# Reading the interface of a minibinder for a PilZ domain protein

The starting design is a 70-residue minibinder that lays two helices across the strands and loops of its target, a PilZ domain-containing protein from Planctomycetota. The target sequence may represent just one domain of that protein.

Target sequence: MLRLSGTAPNMDVENAVRDLLEEDAFYDRIENRSAHREHLVRPVTMQIRGSSETILSFSRGVSAAGIGLITDVEIPERSTAVLTIESLKGGPVKVLAQCRWCRPFGANWKISGWQFINIHR

Starting design: DPNKTPGEREKDRQARIVMLRIILKNLKALIDLYKKLVEKYPGNKTYLAVYKKGLRMYSWLQKQLAKTEQ

The predicted pose of the binder on its target:
């Protein structure tokens, strides 16, 4: 398949997450190695800068550079938010992140890709 | 999509099916956990919100999987 004309040299989080999920799906079926490919589904609370609204989302997957989030609302590109990723054993992890893209995920849901900036204390 | 062969479309469909199954499996585990949290801490509004929204997303994803498998 031709590499699409996407030219984001600093990690296209959308493409990386999509590619990893597709590759992981093939590997899981053939290699039986899914346990380490971290299709992480965690509740993630989003506190978007400039809004008093808190949005509850679910992660789809995570990498060192960012996280994919599923919401039932659209997220404007370049929104900045504090993401609170719930942990079952530790305290929640708070990170500052910027939305890089948001796309439809069916009629009622959206998928957005977020680039991590730093840990928020 | 306009430039994809039928073989490429079938590979994409199978990848989507596997992806949806993985998300559904992980979401089910999360929902089951939050069901227990809601039962143990019935006043916790956050646990309840995660549980309810998780159930809604699960139901919708099951429909998407069924459509994709057709």
């Amino acid at each position: 398949m031709l590499r699409l004309s996407g030219t984001a040299p600093n990690m296209d989080v959308e493409n990386a997450v999509r590619d990893l999920l597709e590759e992981d799906a093939f590997y899981d079926r053939i290699e039986n190695r899914s346990a380490h490919r971290e299709h992480l589904v965690r509740p993630v609370t989003m506190q978007i800068r400039g809004s008093s609204e808190t949005i509850l989302s679910f992660s789809r997957g995570v990498s060192a550079a960012g996280i994919g989030l599923i919401t039932d609302v659209e997220i404007p590109e370049r929104s900045t938010a504090v993401l609170t990723i719930e942990s079952l054993k530790g305290g929640p992890v708070k990170v500052l992140a910027q939305c890089r893209w948001c796309r439809p995920f069916g009629a009622n849901w959206k998928i957005s890709g977020w680039q991590f900036i730093n840990i928020h204390r | 999509d306009p430039n994809k062969t039928p073989g490429e479309r079938e590979k994409d469909r199978q990848a989507r099916i596997v992806m949806l199954r993985i998300i559904l499996k992980n979401l089910k585990a999360l929902i089951d956990l939050y069901k227990k949290l809601v039962e143990k801490y019935p006043g916790n509004k956050t646990y309840l919100a995660v549980y309810k929204k998780g159930l809604r997303m699960y139901s919708w994803l099951q429909k998407q999987l069924a459509k994709t498998e057709q």

On the binder's first helix, Asn26 hydrogen-bonds to the backbone of target His39, while Leu27, Leu30 and Tyr34 cover a patch formed by target Val41, Pro43 and Phe58. On its second helix, Lys53 and Arg56 form salt bridges with target Asp72, Met57 rests against target Phe58, Ile70 and Trp109, and Trp60 and Leu61 meet target Phe105.

All structures and binding effects described here are inferred by computation, not observed in experiments. Each mutant is made from and compared with the current lead, the best design so far, beginning with the starting design. Mutations are always in the binder.

## 1. Ala15→His/Val50→Trp

Problem: Is Ala15→His/Val50→Trp predicted to make this a weaker binder?

Solution: Yes, weaker in the prediction. Binder Ala15 only grazes the target, whereas Val50 sits against target Pro43, Leu56 and Phe58. The mutant cannot be placed reliably, so its contacts are unknown. Tryptophan may be too large for the valine's site, but either mutation could be responsible.

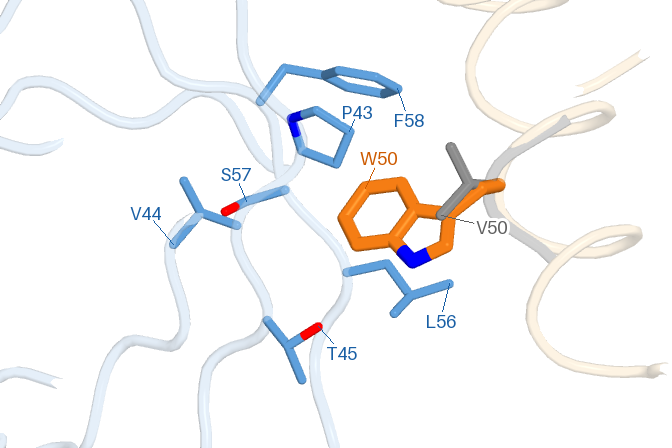
Val50→Trp near target Pro43, Leu56 and Phe58, with the old side chain in gray, the new one in orange and target residues in blue. The close-ups each come from a single predicted structure, whose polar contacts are dashed; the discussion ignores those that don't recur across predictions.

## 2. Lys53→Arg

Problem: In the computational model, does Lys53→Arg tighten or loosen the complex?

Solution: It loosens the modelled complex. Binder Lys53 pairs with target Asp72, hydrogen-bonds to the backbone of target Leu56 and lies along target Phe58. The arginine version has no dependable pose. Since the charge is preserved, lysine's reach and compact tip probably matter too.

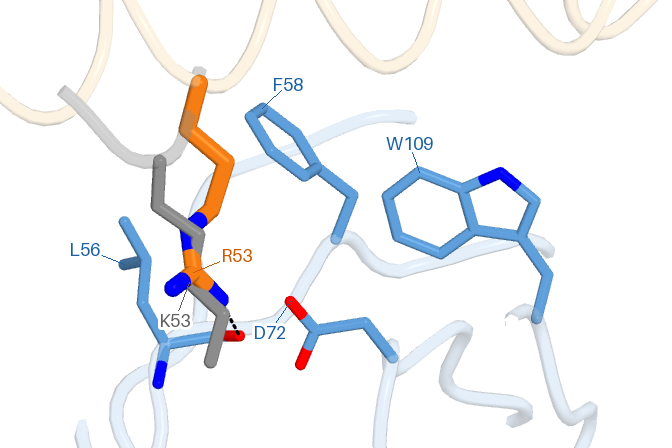
Lys53→Arg beside target Leu56, Phe58, Asp72 and Trp109.

## 3. Met57→Leu

Problem: Can you tell whether Met57→Leu damages the modelled interface?

Solution: It does not; predicted binding benefits greatly, and this mutant becomes the current lead. Leucine meets target Phe58, Ile70 and Trp109, just as methionine does. Elsewhere, binder Trp60 gains contact with target Ala107, and binder Leu33 leaves target Leu88. The branched, less flexible leucine plausibly fits this hydrophobic site better and gives up less freedom on binding.

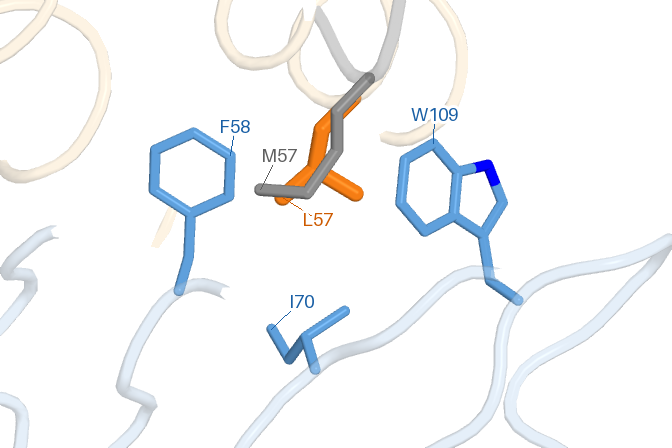
Met57→Leu among target Phe58, Ile70 and Trp109.

## 4. Gly54→Tyr/Arg56→Tyr

Problem: Should Gly54→Tyr/Arg56→Tyr be considered a predicted gain-of-binding variant?

Solution: No, it is predicted to lose binding heavily. In the lead, Gly54 skims target Phe58, and Arg56 pairs with target Asp72 while leaning on target Trp109. No trustworthy pose emerges for the mutant. Tyrosine cannot replace the salt bridge, and a ring at position 54 may crowd the interface, but these effects are not separated here.

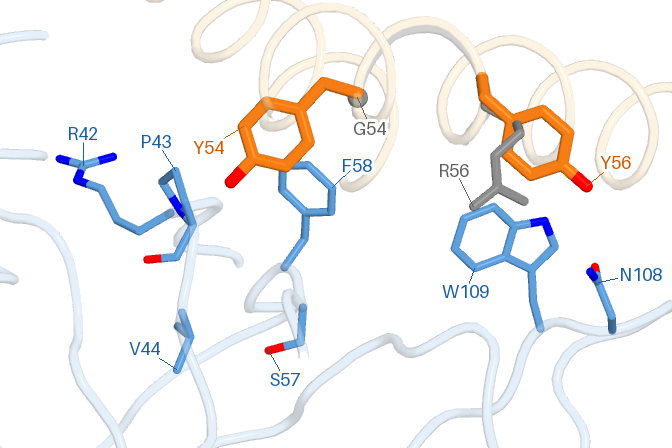
Gly54→Tyr/Arg56→Tyr laid onto the earlier design's pose, near target Pro43, Phe58, Asn108 and Trp109.

## 5. Leu27→Ala

Problem: Is the Leu27→Ala version expected to be a better binder than the current lead?

Solution: No, it is expected to be a poorer one. On the first helix, Leu27 covers target Val41 and Phe58, while alanine hardly reaches Val41. Binder Ile22, Leu30 and Val50 also lose contacts, suggesting that the shorter side chain unsettles the surrounding packing.

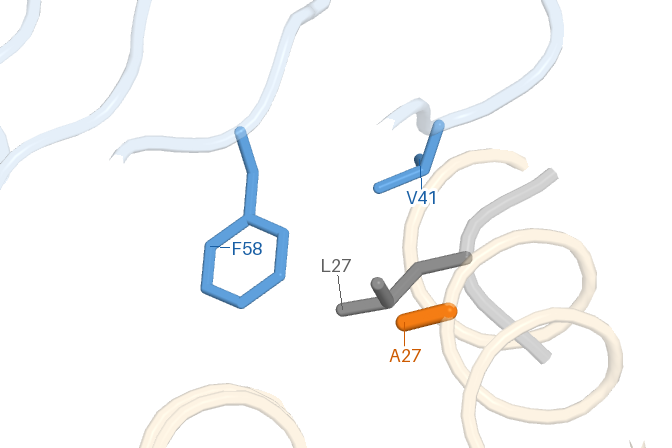
Leu27→Ala opposite target Val41 and Phe58.

## 6. Ile22→Gln

Problem: Does Ile22→Gln weaken predicted binding?

Solution: No, predicted binding is about the same, and the lead stays. On the first helix, Ile22 touches target His36 and His39; glutamine touches target Ala35 and His39. This target loop seems to accept a polar neighbour as readily as a hydrophobic one.

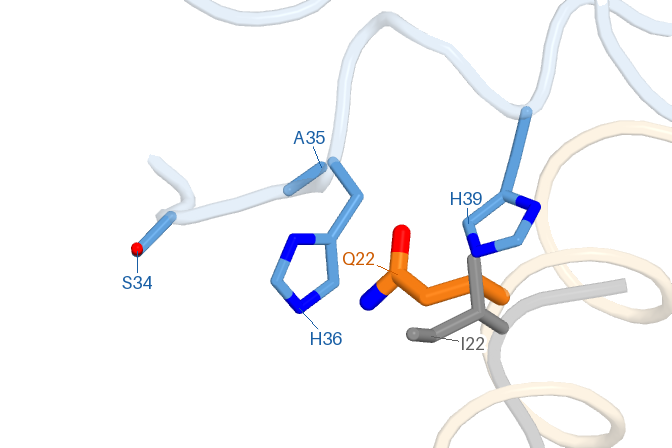
Ile22→Gln beside target Ala35, His36 and His39.

## 7. Ile22→Thr/Leu27→Phe

Problem: Does Ile22→Thr/Leu27→Phe tighten or loosen the modelled complex?

Solution: Neither; the modelled complex is about as tight, and the pair is not kept. Threonine retains target His36 but loses His39, while phenylalanine preserves leucine's contacts with target Val41 and Phe58. Together with the alanine result, this suggests that binder position 27 needs hydrophobic bulk more than an exact shape.

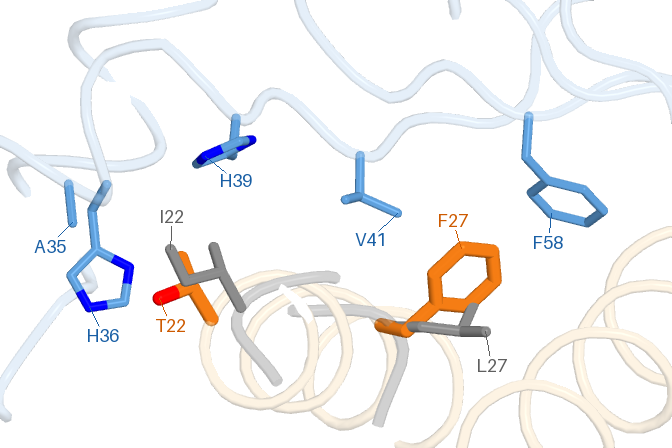
Ile22→Thr/Leu27→Phe with target His36, His39, Val41 and Phe58.

## 8. Val50→Ile

Problem: Would you expect Val50→Ile to damage the interface?

Solution: No, binding is predicted to hold, though the lead keeps valine. Both side chains reach from the second helix to target Pro43, Leu56 and Phe58. Isoleucine's extra carbon apparently fits without adding anything useful.

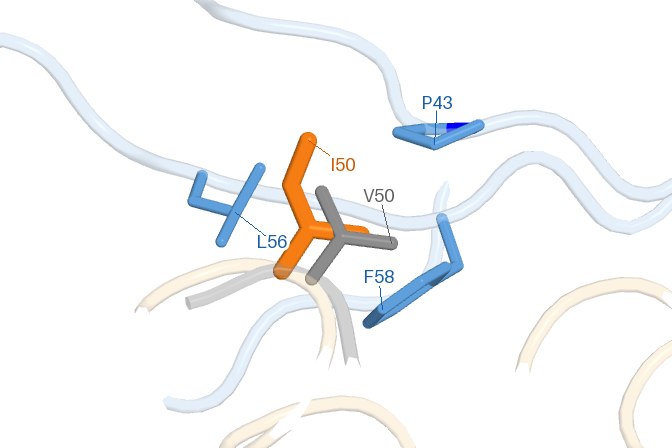
Val50→Ile against target Pro43, Leu56 and Phe58.

## 9. Ile22→Tyr/Lys25→Arg

Problem: Does Ile22→Tyr/Lys25→Arg count as a gain-of-binding variant in the model?

Solution: No, the computed effect is neutral, and the lead stands. Tyrosine gives up target His36 but meets target Arg33 and hydrogen-bonds to target Asp24 and the His39 backbone. Arginine forms a salt bridge with target Asp28, yet sits near the like-charged target Arg33, which the lysine also touches. Binder Asn26 loses its backbone bond to the target, so gains and losses may cancel.

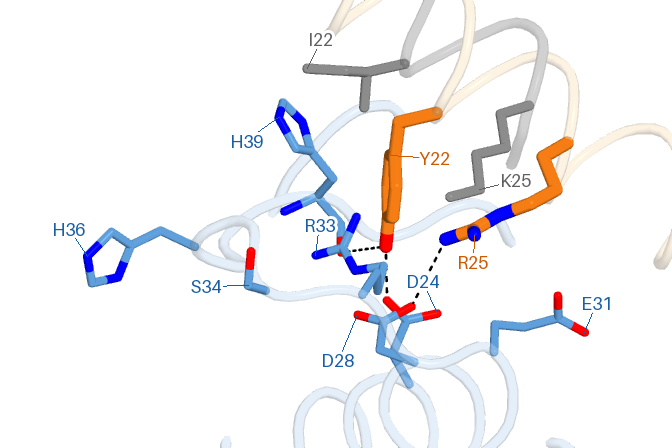
Ile22→Tyr/Lys25→Arg near target Asp24, Asp28, Arg33 and His39.

## 10. Gly54→Leu

Problem: A colleague asks you to check Gly54→Leu: is it predicted to bind better than the current lead?

Solution: No, it is a poorer binder in the model. Leucine presses on target Phe58, which glycine only brushes. However, binder Leu27 and Leu30 lose that ring, and binder Asn26 loses its bond to target His39. The added side chain appears to displace the first helix's contacts.

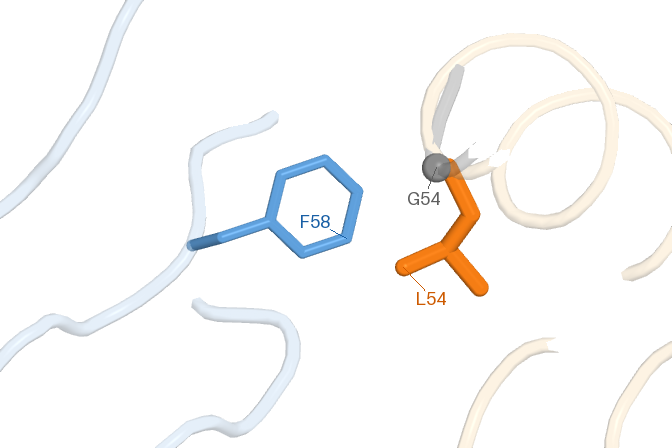
Gly54→Leu next to target Phe58.

## 11. Trp60→Asp

Problem: Does Trp60→Asp make this a weaker binder in the prediction?

Solution: No, it is predicted to be stronger and becomes the current lead, retaining Leu57. Tryptophan spreads over target Phe105, Gly106, Ala107 and Trp109. Aspartate keeps only the packing against Trp109 but hydrogen-bonds to target Asn108 and Trp109. Binder Ile22 also gains target Glu38, while binder Leu27 loses target Phe58. A well-placed hydrogen-bond acceptor seems to suit this loop and strand better than a broad ring.

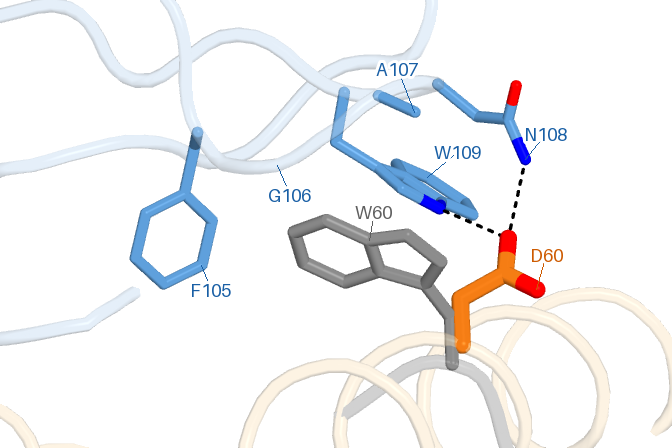
Trp60→Asp beside target Phe105, Gly106, Ala107, Asn108 and Trp109.

## 12. Met19→Phe

Problem: In the model, is the complex tighter or looser with Met19→Phe?

Solution: Neither; modelled binding is essentially unchanged, and methionine stays. Either side chain reaches from the first helix to target Arg60 and Phe105. An aromatic ring can in principle stack with both, but it shows no advantage here.

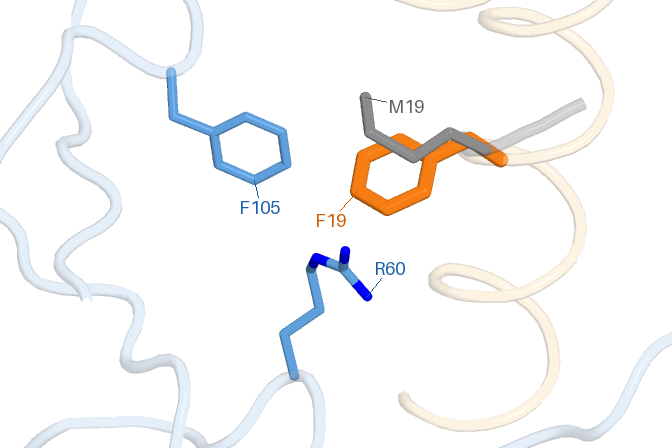
Met19→Phe with target Arg60 and Phe105.

## 13. Lys25→Arg/Asp60→Lys

Problem: Does Lys25→Arg/Asp60→Lys damage the computed interface?

Solution: Yes, predicted binding suffers badly. In the current lead, Lys25 forms a salt bridge with target Glu31, whereas arginine finds no lasting partner. Binder Lys60 touches target Gly106 and Trp109 but lacks aspartate's hydrogen bonds. Lysine's inability to accept those bonds is a plausible cause, although the lost salt bridge may also contribute.

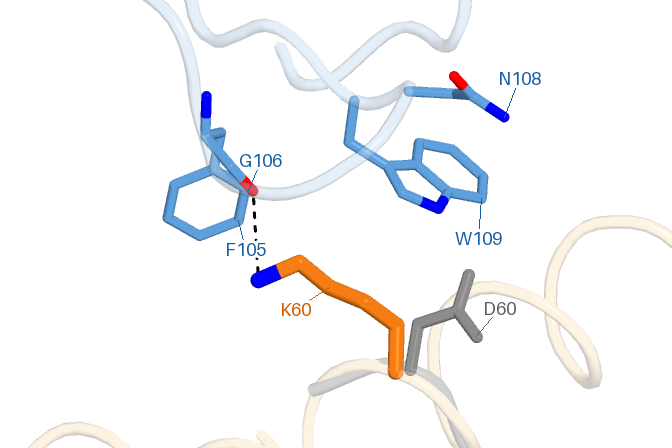
Asp60→Lys near target Gly106, Asn108 and Trp109.

## 14. Gly54→Trp

Problem: Should Gly54→Trp be classed as a predicted gain-of-binding variant?

Solution: No, it shows a large predicted loss. Tryptophan reaches target Pro43 and Phe58, and binder Leu27 regains that phenylalanine. Meanwhile, binder Tyr34 loses target Pro43, binder Ile22 loses target Glu38, and binder Asn26 no longer bonds to target His39. As with leucine, bulk in place of glycine seems to stop the first helix from seating properly.

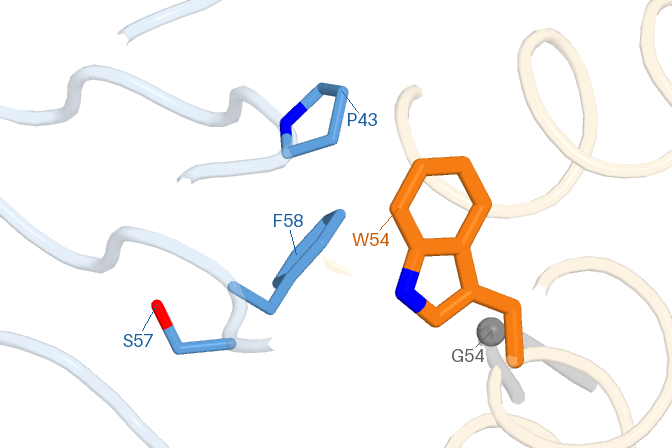
Gly54→Trp against target Pro43, Ser57 and Phe58.

## 15. Ile23→Trp

Problem: Is the Ile23→Trp version computed to be a better binder than the current lead?

Solution: No, they are predicted to be on par, so isoleucine stays. Binder Ile23 touches target Arg60. Tryptophan adds target Glu38, Val41, Ile70 and Phe105, plus a hydrogen bond to the target's Ser59 backbone. Binder Asp60 loses its bond to target Asn108, which may offset the wider packing.

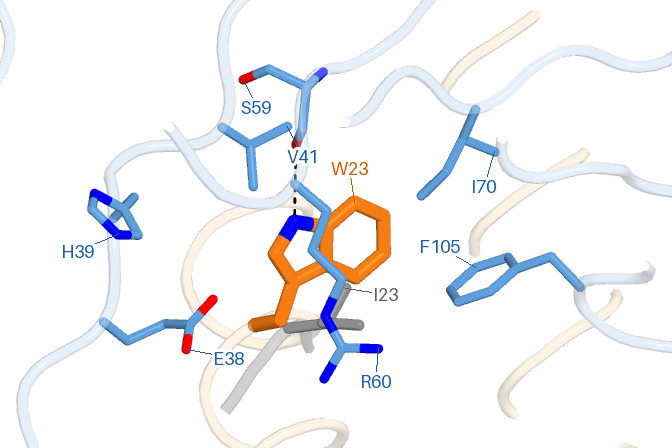
Ile23→Trp among target Glu38, Val41, Ser59, Arg60, Ile70 and Phe105.

## 16. Arg16→Tyr/Gln64→Glu

Problem: Is Arg16→Tyr/Gln64→Glu expected to make this a weaker binder?

Solution: No, it is expected to be stronger, and both mutations join the current lead. Binder Arg16 has no stable partner, whereas tyrosine rests on target Phe105. On the second helix, glutamate settles against target Gly106, which glutamine only grazes. Binder Leu20 also gains target Phe105, and binder Ile23 trades target Arg60 for Ile70. Fuller packing around target Phe105 may explain the gain, but neither mutation can be credited alone.

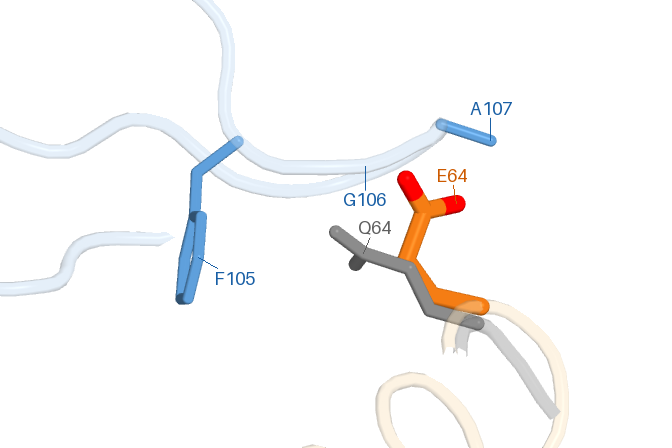
Gln64→Glu beside target Phe105, Gly106 and Ala107.

## 17. Ile23→Val/Leu30→Tyr

Problem: In the computational model, does Ile23→Val/Leu30→Tyr tighten or loosen the complex?

Solution: It loosens the modelled complex. Valine touches target Arg60 instead of Ile70 and Phe105. Tyrosine keeps target Val41 and Pro43 but exchanges Phe58 for Arg42. Binder Leu27 and Val50 pick up target Phe58, while binder Tyr16 loses target Phe105. Either mutation could be disturbing the first helix's hydrophobic packing.

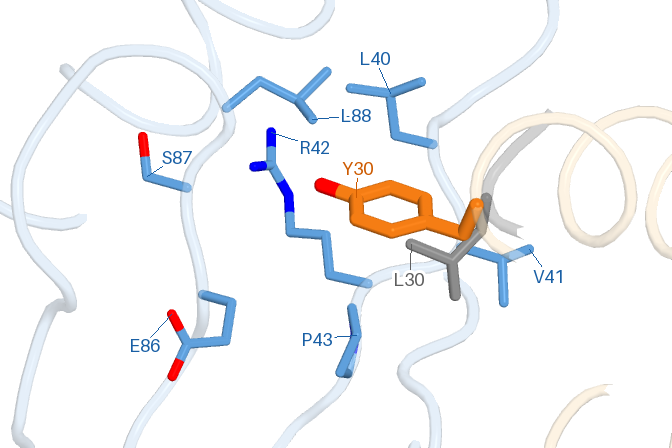
Leu30→Tyr near target Val41, Arg42 and Pro43.

## The overall best design

The best design is mutant 16, which carries Arg16→Tyr/Met57→Leu/Trp60→Asp/Gln64→Glu. It is predicted to bind far better than the start, and its interface is modelled with confidence.

Final design: DPNKTPGEREKDRQAYIVMLRIILKNLKALIDLYKKLVEKYPGNKTYLAVYKKGLRLYSDLQKELAKTEQ

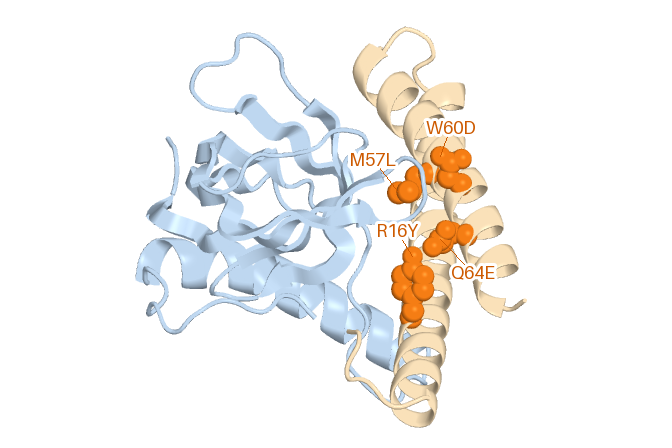
The whole final complex, with the target in pale blue, the binder in pale orange and side chains that differ from the start as orange spheres.

## What this target wants from a binder

The predictions favor closely fitted hydrophobic side chains over the target's strands. Leucine at binder position 57, against target Phe58, Ile70 and Trp109, is the clearest case. Binder Leu30, Tyr34 and a valine or isoleucine at 50 surround target Pro43, while binder Tyr16, Met19, Leu20, Ile23 and Leu61 gather around target Phe105. Position 27 fares better with leucine than alanine, although it is not among the final design's main contacts.

Around this packing, the favored designs keep specific polar partners: binder Asn26 for the backbone of target His39, binder Lys53 and Arg56 for target Asp72, and binder Asp60 for target Asn108 and Trp109. Binder Tyr16 and Glu64 are supported only as a pair. Positions 19 and 22 tolerate the replacements tried, as 23 does tryptophan, so extra contacts alone do not ensure better predicted binding.

The predictions argue against bulky replacements for binder Gly54 and against arginine at 53. They also caution against tryptophan at 50, tyrosine at 56, lysine at 60, and valine at 23 with tyrosine at 30, although each of these appears only in a double mutant.